# Designing a minibinder for a truncated hemoglobin

A tryptophan offers its broad aromatic ring from one of the helices of this site, which also includes a loop rich in lysine and arginine. The target is a group II truncated hemoglobin from Hyphomicrobiales, and the binder is a 74-residue protein with three helices.

Target sequence: METARPKRRPSQVRARSRVDASLYDRMGGAVALRRLVRRFHELMETLPEAEAARAVLHVAPADLGPKLYEFLSGWLGGPELYTKRHGAPKLKRRHFLVPIGPAQRDGWLLCFRRAAEETIADPSVVAEMLPQIESLAHYLADHD

Starting binder: MSDEELTKEFRRNVYLYHFMVSEFSGEEEEYDEDDEKLLEEFLKKMIKKVREKGKEIGFYEFFKLLFEFLKENQ

Folding the sequences together gives this model.
């Protein structure tokens, strides 16, 4: 007797297994993401370690809430809010020539890591999300 | 993986790059028509590389190749 086989081609567009679920769904969707973003902004506002990262902002961290939320939503596999507001992502050759200081990087990453660890219940989601963000942040701060 | 699925994965990586530069620089800069064509050129090269290699390109290798590409196109 055959077991239930996955029928992912025709009628299973929405019947994804939990292994195929997006990080967005696994973290708890919009509710969890709003908690992460709110906590990140609180840490950016209050942590002394975030001073350098805070200094490059033209507005208070609380006033930047929509941007981070919108980006993370799409990047984690949820609604594509950032591209709807800001357009498709583009490459710009001069980005790697912009000086990004290690204090800015480290402060931002500390706030993000702490917010993610505090607000995401499933540590496997944090373990999948953070290395990509952290690795790229280190590449961007390394001019070599 | 299909070319469409590869393109989606690569665009996700470019999406992260775009956002992070914006966060660390504090502002987005203007983009011109050559910037938009640059992404399409890079994506085509990446798809060809996957087909030649016969397997996926990892996250770290992706950005190594991206930065090499950007440096070569300056």
């Amino acid at each position: 007797m055959e077991t239930a086989r996955p029928k992912r081609r025709p009628s299973q567009v929405r019947a994804r297994s939990r292994v195929d679920a997006s990080l967005y769904d696994r973290m708890g969707g919009a509710v969890a993401l709003r908690r992460l973003v709110r906590r990140f902004h609180e840490l950016m506002e209050t942590l002394p370690e975030a001073e350098a990262a805070r200094a490059v902002l033209h507005v208070a961290p609380a006033d930047l809430g929509p941007k981070l939320y919108e980006f993370l939503s799409g990047w984690l596999g949820g609604p594509e809010l950032y591209t709807k507001r800001h357009g498709a992502p583009k490459l710009k050759r001069r980005h790697f020539l912009v000086p990004i200081g290690p204090a800015q990087r480290d402060g931002w990453l500390l706030c993000f890591r702490r917010a993610a660890e505090e607000t995401i219940a499933d540590p496997s989601v944090v373990a999948e999300m953070l290395p990509q963000i952290e690795s790229l942040a280190h590449y961007l701060a390394d001019h070599d | 993986m299909s070319d469409e699925e590869l393109t989606k994965e690569f665009r996700r990586n470019v999406y992260l790059y775009h956002f992070m530069v914006s966060e660390f620089s504090g502002e987005e800069e203007e983009y011109d028509e050559d910037d938009e064509k640059l992404l399409e050129e890079f994506l085509k090269k990446m798809i060809k590389k996957v087909r030649e290699k016969g397997k996926e390109i990892g996250f770290y290798e992706f950005f190594k190749l991206l930065f090499e590409f950007l440096k070569e196109n300056q």

All structures and binding effects here are model predictions, not experimental findings. Each trial mutates the best binder so far, called the incumbent, which stays in place unless outperformed.

## Trial 1: L38F and N73A

Q: True or false: this variant would outperform the starting binder.

A: False, the two are predicted to tie. In binder helix 2, Phe38 rests against target Leu91, Lys92 and Arg93, which leucine hardly reached. In helix 3, Ala73 loses a backbone hydrogen bond to target Arg93. Gains and losses may cancel.

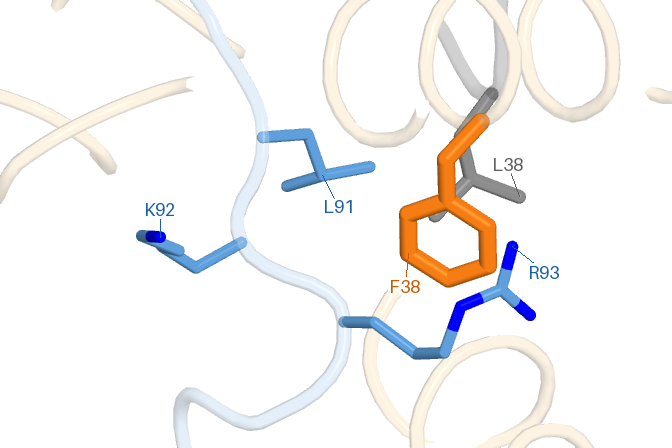
L38F beside target Leu91, Lys92 and Arg93, with the old side chain gray, the new one orange and target residues blue. Throughout, dashed lines are the polar contacts of just the one model drawn; the text follows the consensus of the predictions, so the two can differ.

## Trial 2: E23L

Q: Is E23L likely to strengthen binding?

A: Yes, the predicted gain is large. Glu23, in binder helix 1, forms a salt bridge with target Lys67 and a hydrogen bond to Trp108. With leucine the binder shifts: the side chain meets target Val59 and Lys67, and the backbone bonds to His58. This largely nonpolar patch probably accommodates a charge poorly. The variant becomes the incumbent.

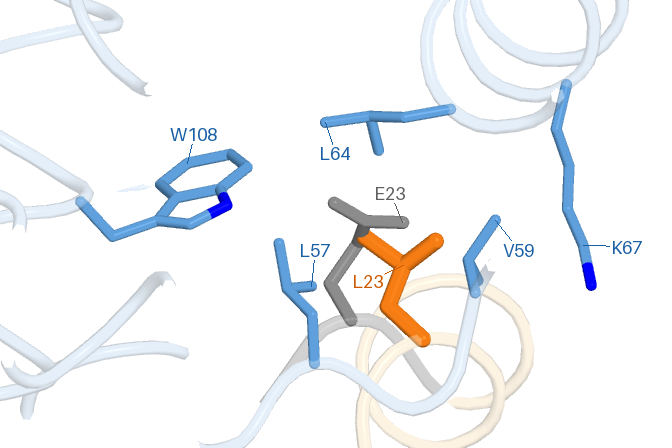
E23L with target Val59, Leu64, Lys67 and Trp108.

## Trial 3: E27K

Q: Does E27K weaken the interaction?

A: Yes, the model predicts a weaker one. Neither residue makes a lasting target contact from this binder loop position, so direct contacts offer no explanation. A positive charge may be unwelcome near target Arg93 and Arg94.

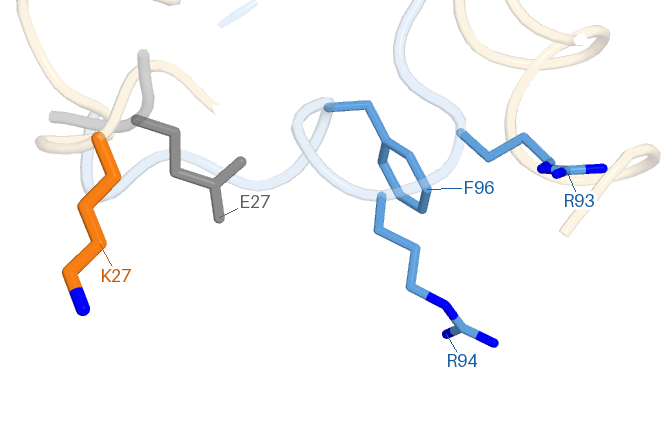
E27K with target Arg93, Arg94 and Phe96.

## Trial 4: S25T

Q: True or false: S25T would outperform the incumbent.

A: False, it is predicted to underperform. Serine and threonine both merely graze target His58 from binder helix 1. Farther away, binder Tyr60 loses target His138 and Asp142, but the link to the added methyl group is unclear.

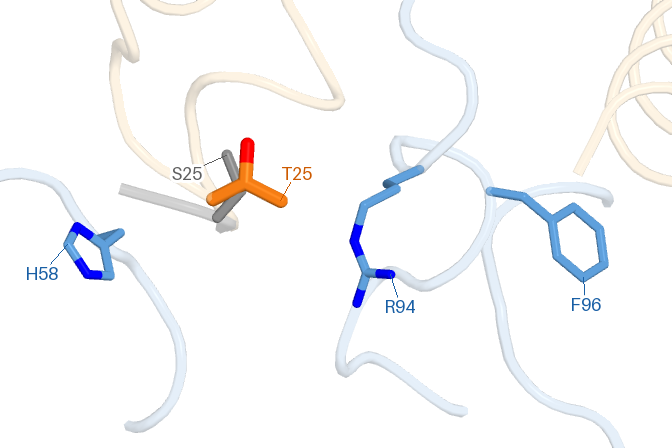
S25T with target His58, Arg94 and Phe96.

## Trial 5: D35F

Q: Is D35F likely to strengthen binding?

A: No, modelled binding is much weaker. Asp35, in binder helix 2, lies against target Lys90. Phenylalanine instead reaches target Leu91, Lys92, Arg93 and Phe96, while binder His18 and Tyr31 also lose Lys90. The wider contact apparently cannot replace an acid beside this basic loop.

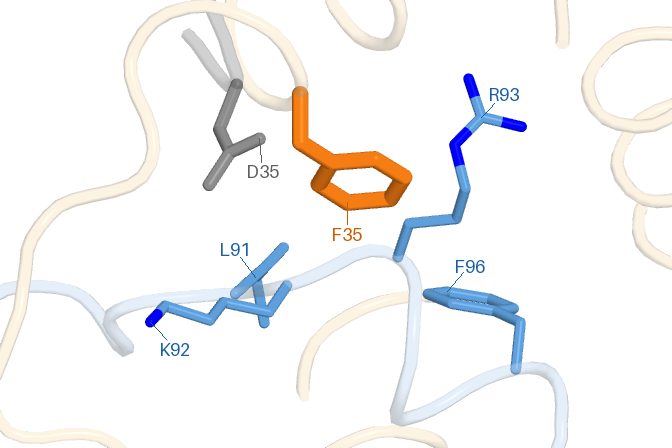
D35F with target Leu91, Lys92, Arg93 and Phe96, the old binder laid onto the new pose.

## Trial 6: F24K and L70Q

Q: Do these mutations weaken the interaction?

A: Yes, severely in the prediction, which yields no reliable binding arrangement. In the incumbent, Phe24 of helix 1 nestles among target Val56, Leu57, Ile100 and Trp108, and Leu70 of helix 3 touches target Leu91. Polar replacements plausibly spoil these hydrophobic contacts, though their separate effects are unknown.

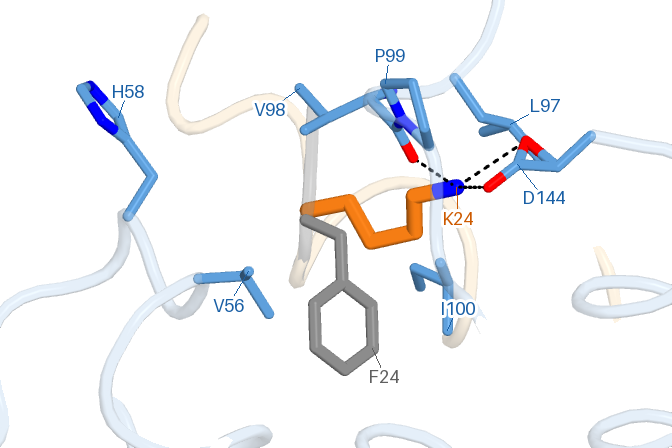
F24K with target Val56, His58, Val98 and Ile100.

## Trial 7: Y15P

Q: True or false: Y15P would outperform the incumbent.

A: False, it is predicted to fall far behind. Binder Tyr15 leans on target Phe71 and Pro89, whereas proline only brushes Phe71 and Thr83. Proline also lacks the backbone NH used in helical hydrogen bonding, so it may distort helix 1.

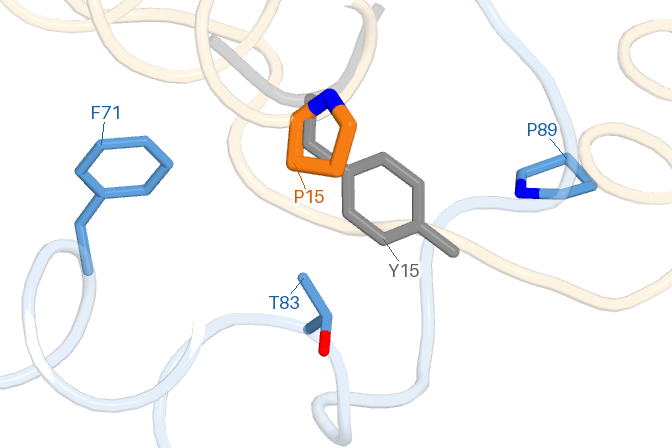
Y15P with target Phe71, Thr83 and Pro89.

## Trial 8: F24L and Q74M

Q: Is this pair likely to strengthen binding?

A: No, a large loss is predicted. Binder Leu24 keeps target Ile100 and Trp108 but trades Val56 and Leu57 for Ala137 and Gln104 as the binder repositions. At the binder's tail, Met74 reaches target Phe96 and Leu97, where glutamine had no stable partner. Losing the ring at 24 may matter, but neither mutation is tested alone.

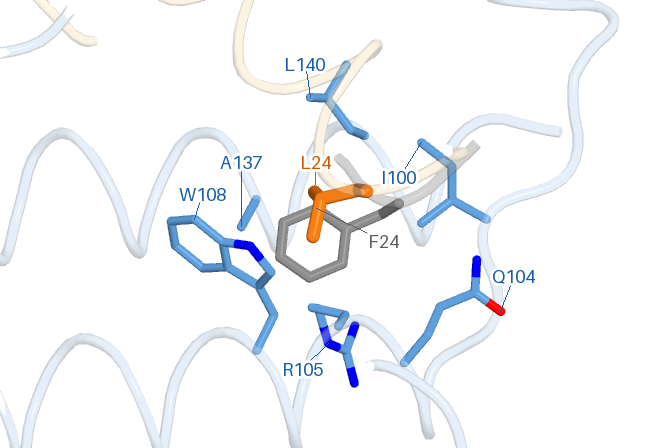
F24L with target Ile100, Gln104, Trp108 and Ala137, the old binder laid onto the new pose.

## Trial 9: Y60F

Q: Does Y60F weaken the interaction?

A: Yes, it is predicted to. Tyr60, in binder helix 3, contacts target His138 and Tyr139 and hydrogen-bonds to Asp142. Phenylalanine retains only Tyr139. The residues differ by just a hydroxyl, which suggests that its bond helps seat the ring.

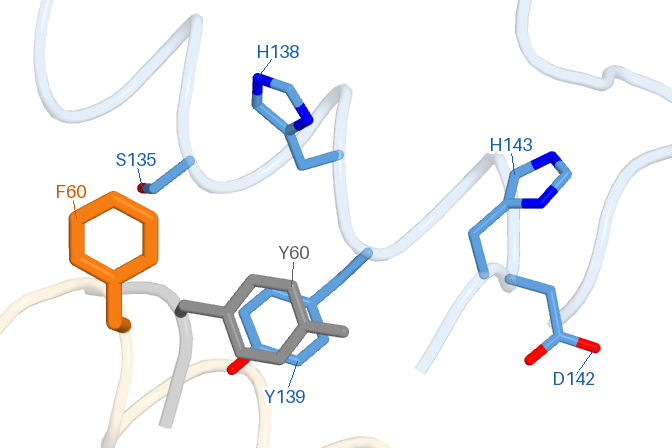
Y60F with target His138, Tyr139 and Asp142.

## Trial 10: L38Y

Q: True or false: L38Y would outperform the incumbent.

A: False, its computed binding is weaker. Binder Leu38 touches target Leu91, and tyrosine adds Lys92 and Arg93. However, binder Tyr60 loses its bond to target Asp142, which may contribute. As in trial 1, a ring here brings more contact without evident benefit.

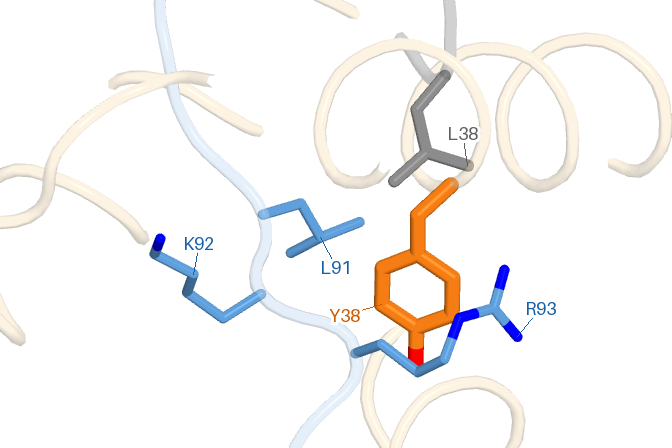
L38Y with target Leu91, Lys92 and Arg93.

## Trial 11: D35K

Q: Is D35K likely to strengthen binding?

A: No, predicted binding drops sharply. Binder Lys35 gives up aspartate's contact with target Lys90 and scarcely reaches Leu91. Repulsion is plausible, but since neutral phenylalanine also fares badly, loss of the small acid may be the shared cause.

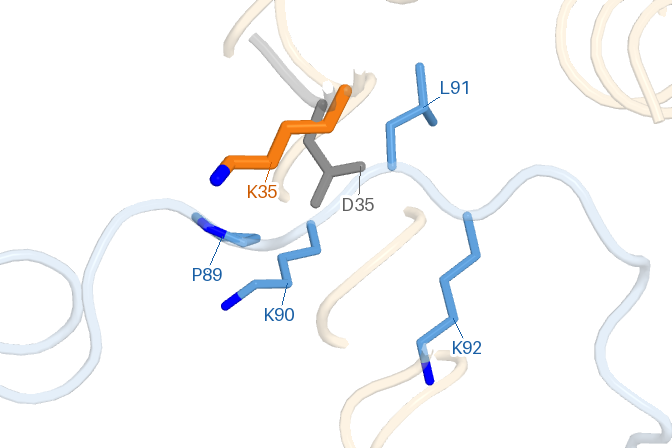
D35K with target Lys90, Leu91 and Lys92.

## Trial 12: E29D and F67H

Q: Do these mutations weaken the interaction?

A: Yes, greatly, according to the model. In the binder loop, Asp29 meets target Lys92 and His95, where glutamate had no regular contact. In helix 3, His67 keeps phenylalanine's contact with target Tyr139, adds a hydrogen bond to it and reaches Phe96. Yet the binder moves, breaking the bond from its Leu23 to target His58 and separating its Phe24 from Val56. These losses may outweigh the gains.

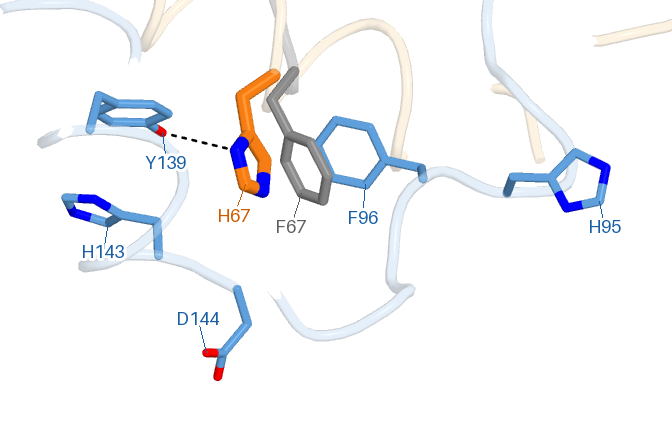
F67H with target His95, Phe96 and Tyr139.

## Trial 13: H18L and Y31A

Q: True or false: this variant would outperform the incumbent.

A: True, it is predicted to bind better. Binder His18, in helix 1, and Tyr31, in the loop, both touch target Lys90. Their replacements settle differently: Leu18 meets target Pro89, Leu91 and Arg93, while Ala31 bonds backbone to backbone with Ala88. Binder Glu27 now hydrogen-bonds to target Arg93, Arg94 and His95. Removing the rings may let the loops approach, though the credit cannot be divided. Both mutations enter the incumbent.

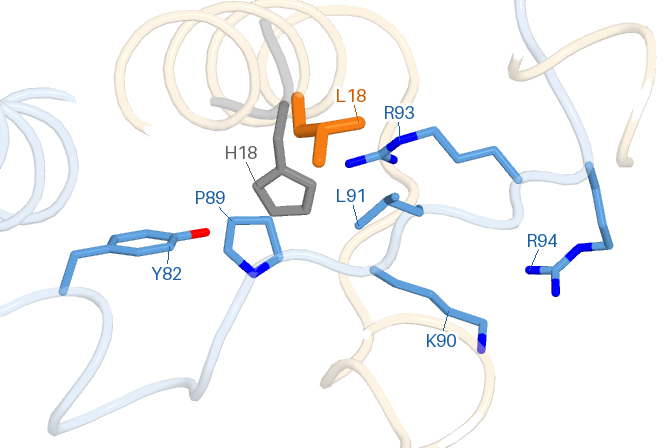
H18L with target Pro89, Lys90, Leu91 and Arg93.

## Trial 14: F24L and Y60R

Q: Is this pair likely to strengthen binding?

A: No, it is expected to weaken it greatly. The binder shifts, and its Leu24 loses target Val56, Leu57 and Val98, echoing trial 8. Binder Arg60 only skims target Ser135 and Tyr139, and does not replace tyrosine's bond to Asp142 despite its complementary charge. Either change could be responsible.

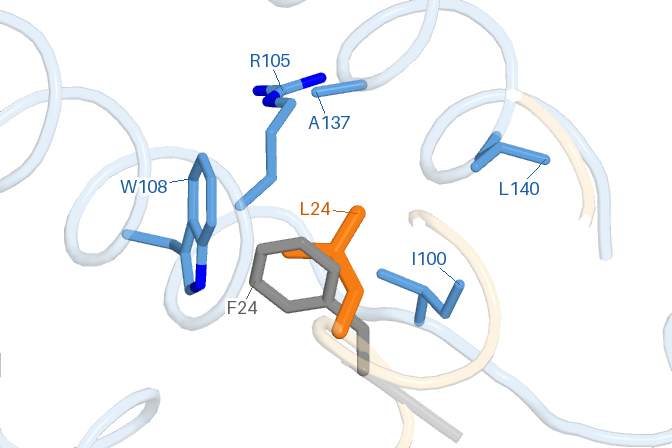
F24L with target Ile100, Trp108 and Ala137, the old binder laid onto the new pose.

## Trial 15: E29G

Q: Does E29G weaken the interaction?

A: No, the predicted interaction tightens. Binder Gly29 keeps glutamate's backbone bond to target Lys90 while shedding its packing there. Binder Glu27 switches its salt bridge from target Arg93 to Lys90, displacing that of binder Asp35, and binder Asp32 pairs with target Lys92. Glycine's small size and flexibility may permit this rearrangement. The variant is the new incumbent.

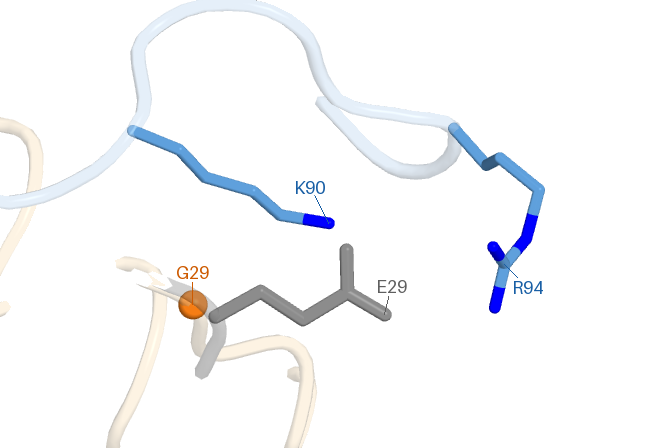
E29G with target Lys90 and Arg94.

## Trial 16: F24H

Q: True or false: F24H would outperform the incumbent.

A: False, the prediction is roughly a tie. Binder His24 loses target Trp108 but preserves phenylalanine's contacts with Val56, Leu57, Val98 and Ile100, several of which leucine lets go. A flat ring may matter more here than hydrophobicity alone.

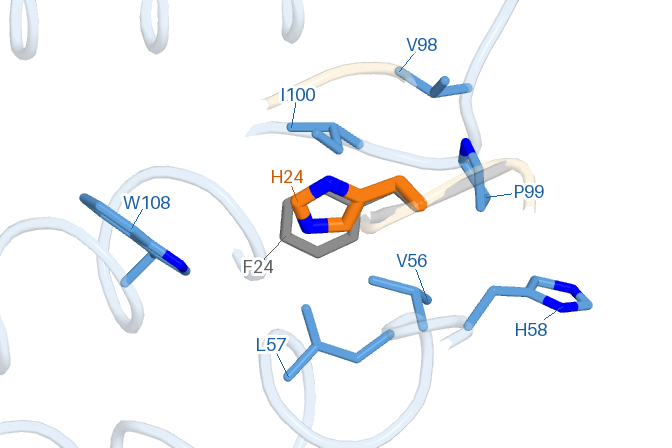
F24H with target Val56, Leu57, Val98, Ile100 and Trp108.

## Trial 17: L23Y and F67S

Q: Is this pair likely to strengthen binding?

A: No, the predicted effect is neutral. Binder Tyr23 keeps target Leu64 and Trp108, trades Val59 for Leu57, and hydrogen-bonds to Trp108 instead of His58. Binder Ser67 loses target Phe96 and Leu97 but hydrogen-bonds to Tyr139. Both may be tolerated, or one may offset the other.

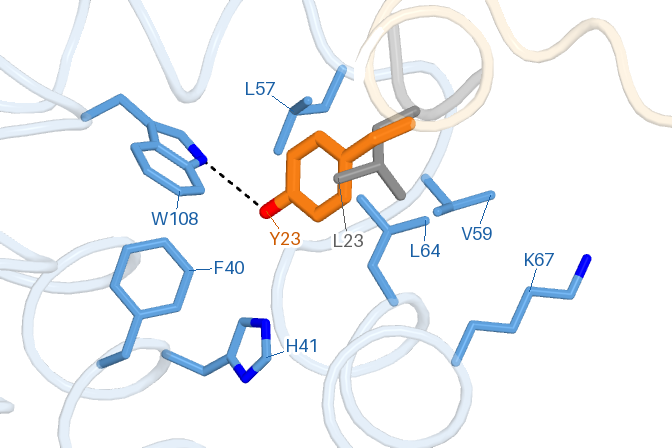
L23Y with target Leu57, Val59, Leu64 and Trp108.

## Trial 18: L70W

Q: Does L70W weaken the interaction?

A: No, modelled binding is essentially unaffected. Binder Trp70 keeps leucine's contact with target Phe96 and exchanges Leu91 for a hydrogen bond to the Arg93 backbone. Binder Tyr17 gains contacts too, but Glu27 and Gly29 release target Lys90, perhaps evening the balance.

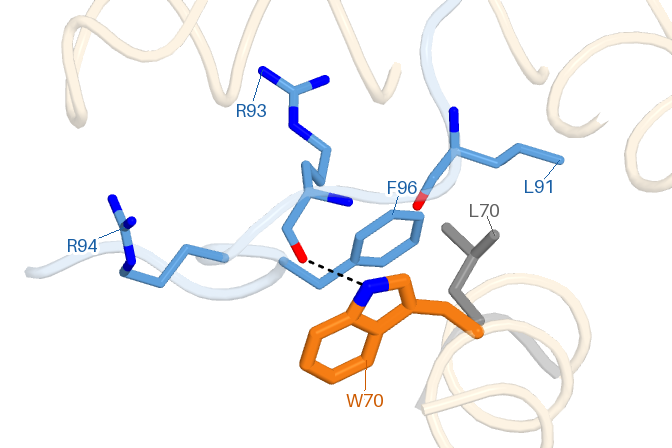
L70W with target Leu91, Arg93 and Phe96.

## Trial 19: E27Q and D34Q

Q: True or false: this variant would outperform the incumbent.

A: False, weaker binding is predicted. Binder Glu27 holds a salt bridge to target Lys90 and hydrogen bonds along Arg93 to His95, all lost with neutral glutamine. Position 34, in binder helix 2, has only glancing contact before and after. The lost Glu27 network is the likelier cause, although it is not isolated.

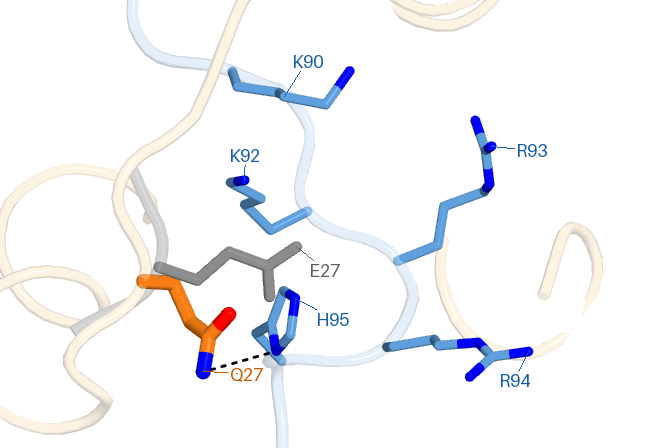
E27Q with target Lys90, Lys92, Arg93, Arg94 and His95.

## What this target wants

The best design comes from trial 15 and carries H18L, E23L, E29G and Y31A. It is predicted to bind far better than the starting binder, with a confidently modelled interface.

Final binder: MSDEELTKEFRRNVYLYLFMVSLFSGEEGEADEDDEKLLEEFLKKMIKKVREKGKEIGFYEFFKLLFEFLKENQ

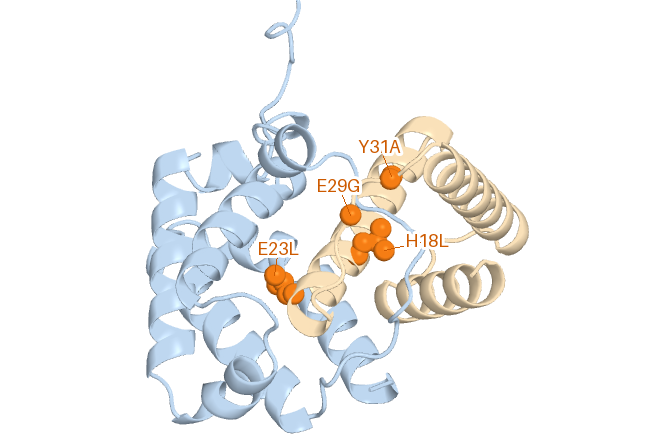
The final complex, with the target pale blue, the binder pale orange and the mutated side chains as orange spheres.

The predictions favor a hydrophobic face on binder helix 1. Tyr15, Leu16 and Phe19 surround target Phe71, while Met20, Leu23 and Phe24 meet target Trp108. Position 23 prefers leucine to glutamate, and position 24 does best with a ring.

Against the target's basic loop, they favor acids at binder positions 27 and 35, glycine at 29, and Leu18 together with Ala31. On binder helix 3, they favor Tyr60, whose hydroxyl reaches target Asp142, and a large nonpolar residue at 70 beside target Phe96.

They argue against proline at binder position 15, threonine at 25, lysine at 27 or 35, and added bulk at 35 or 38. Above all, they discourage gaining a new contact by pulling the binder away from the target's hydrophobic patch at Val56 and Leu57.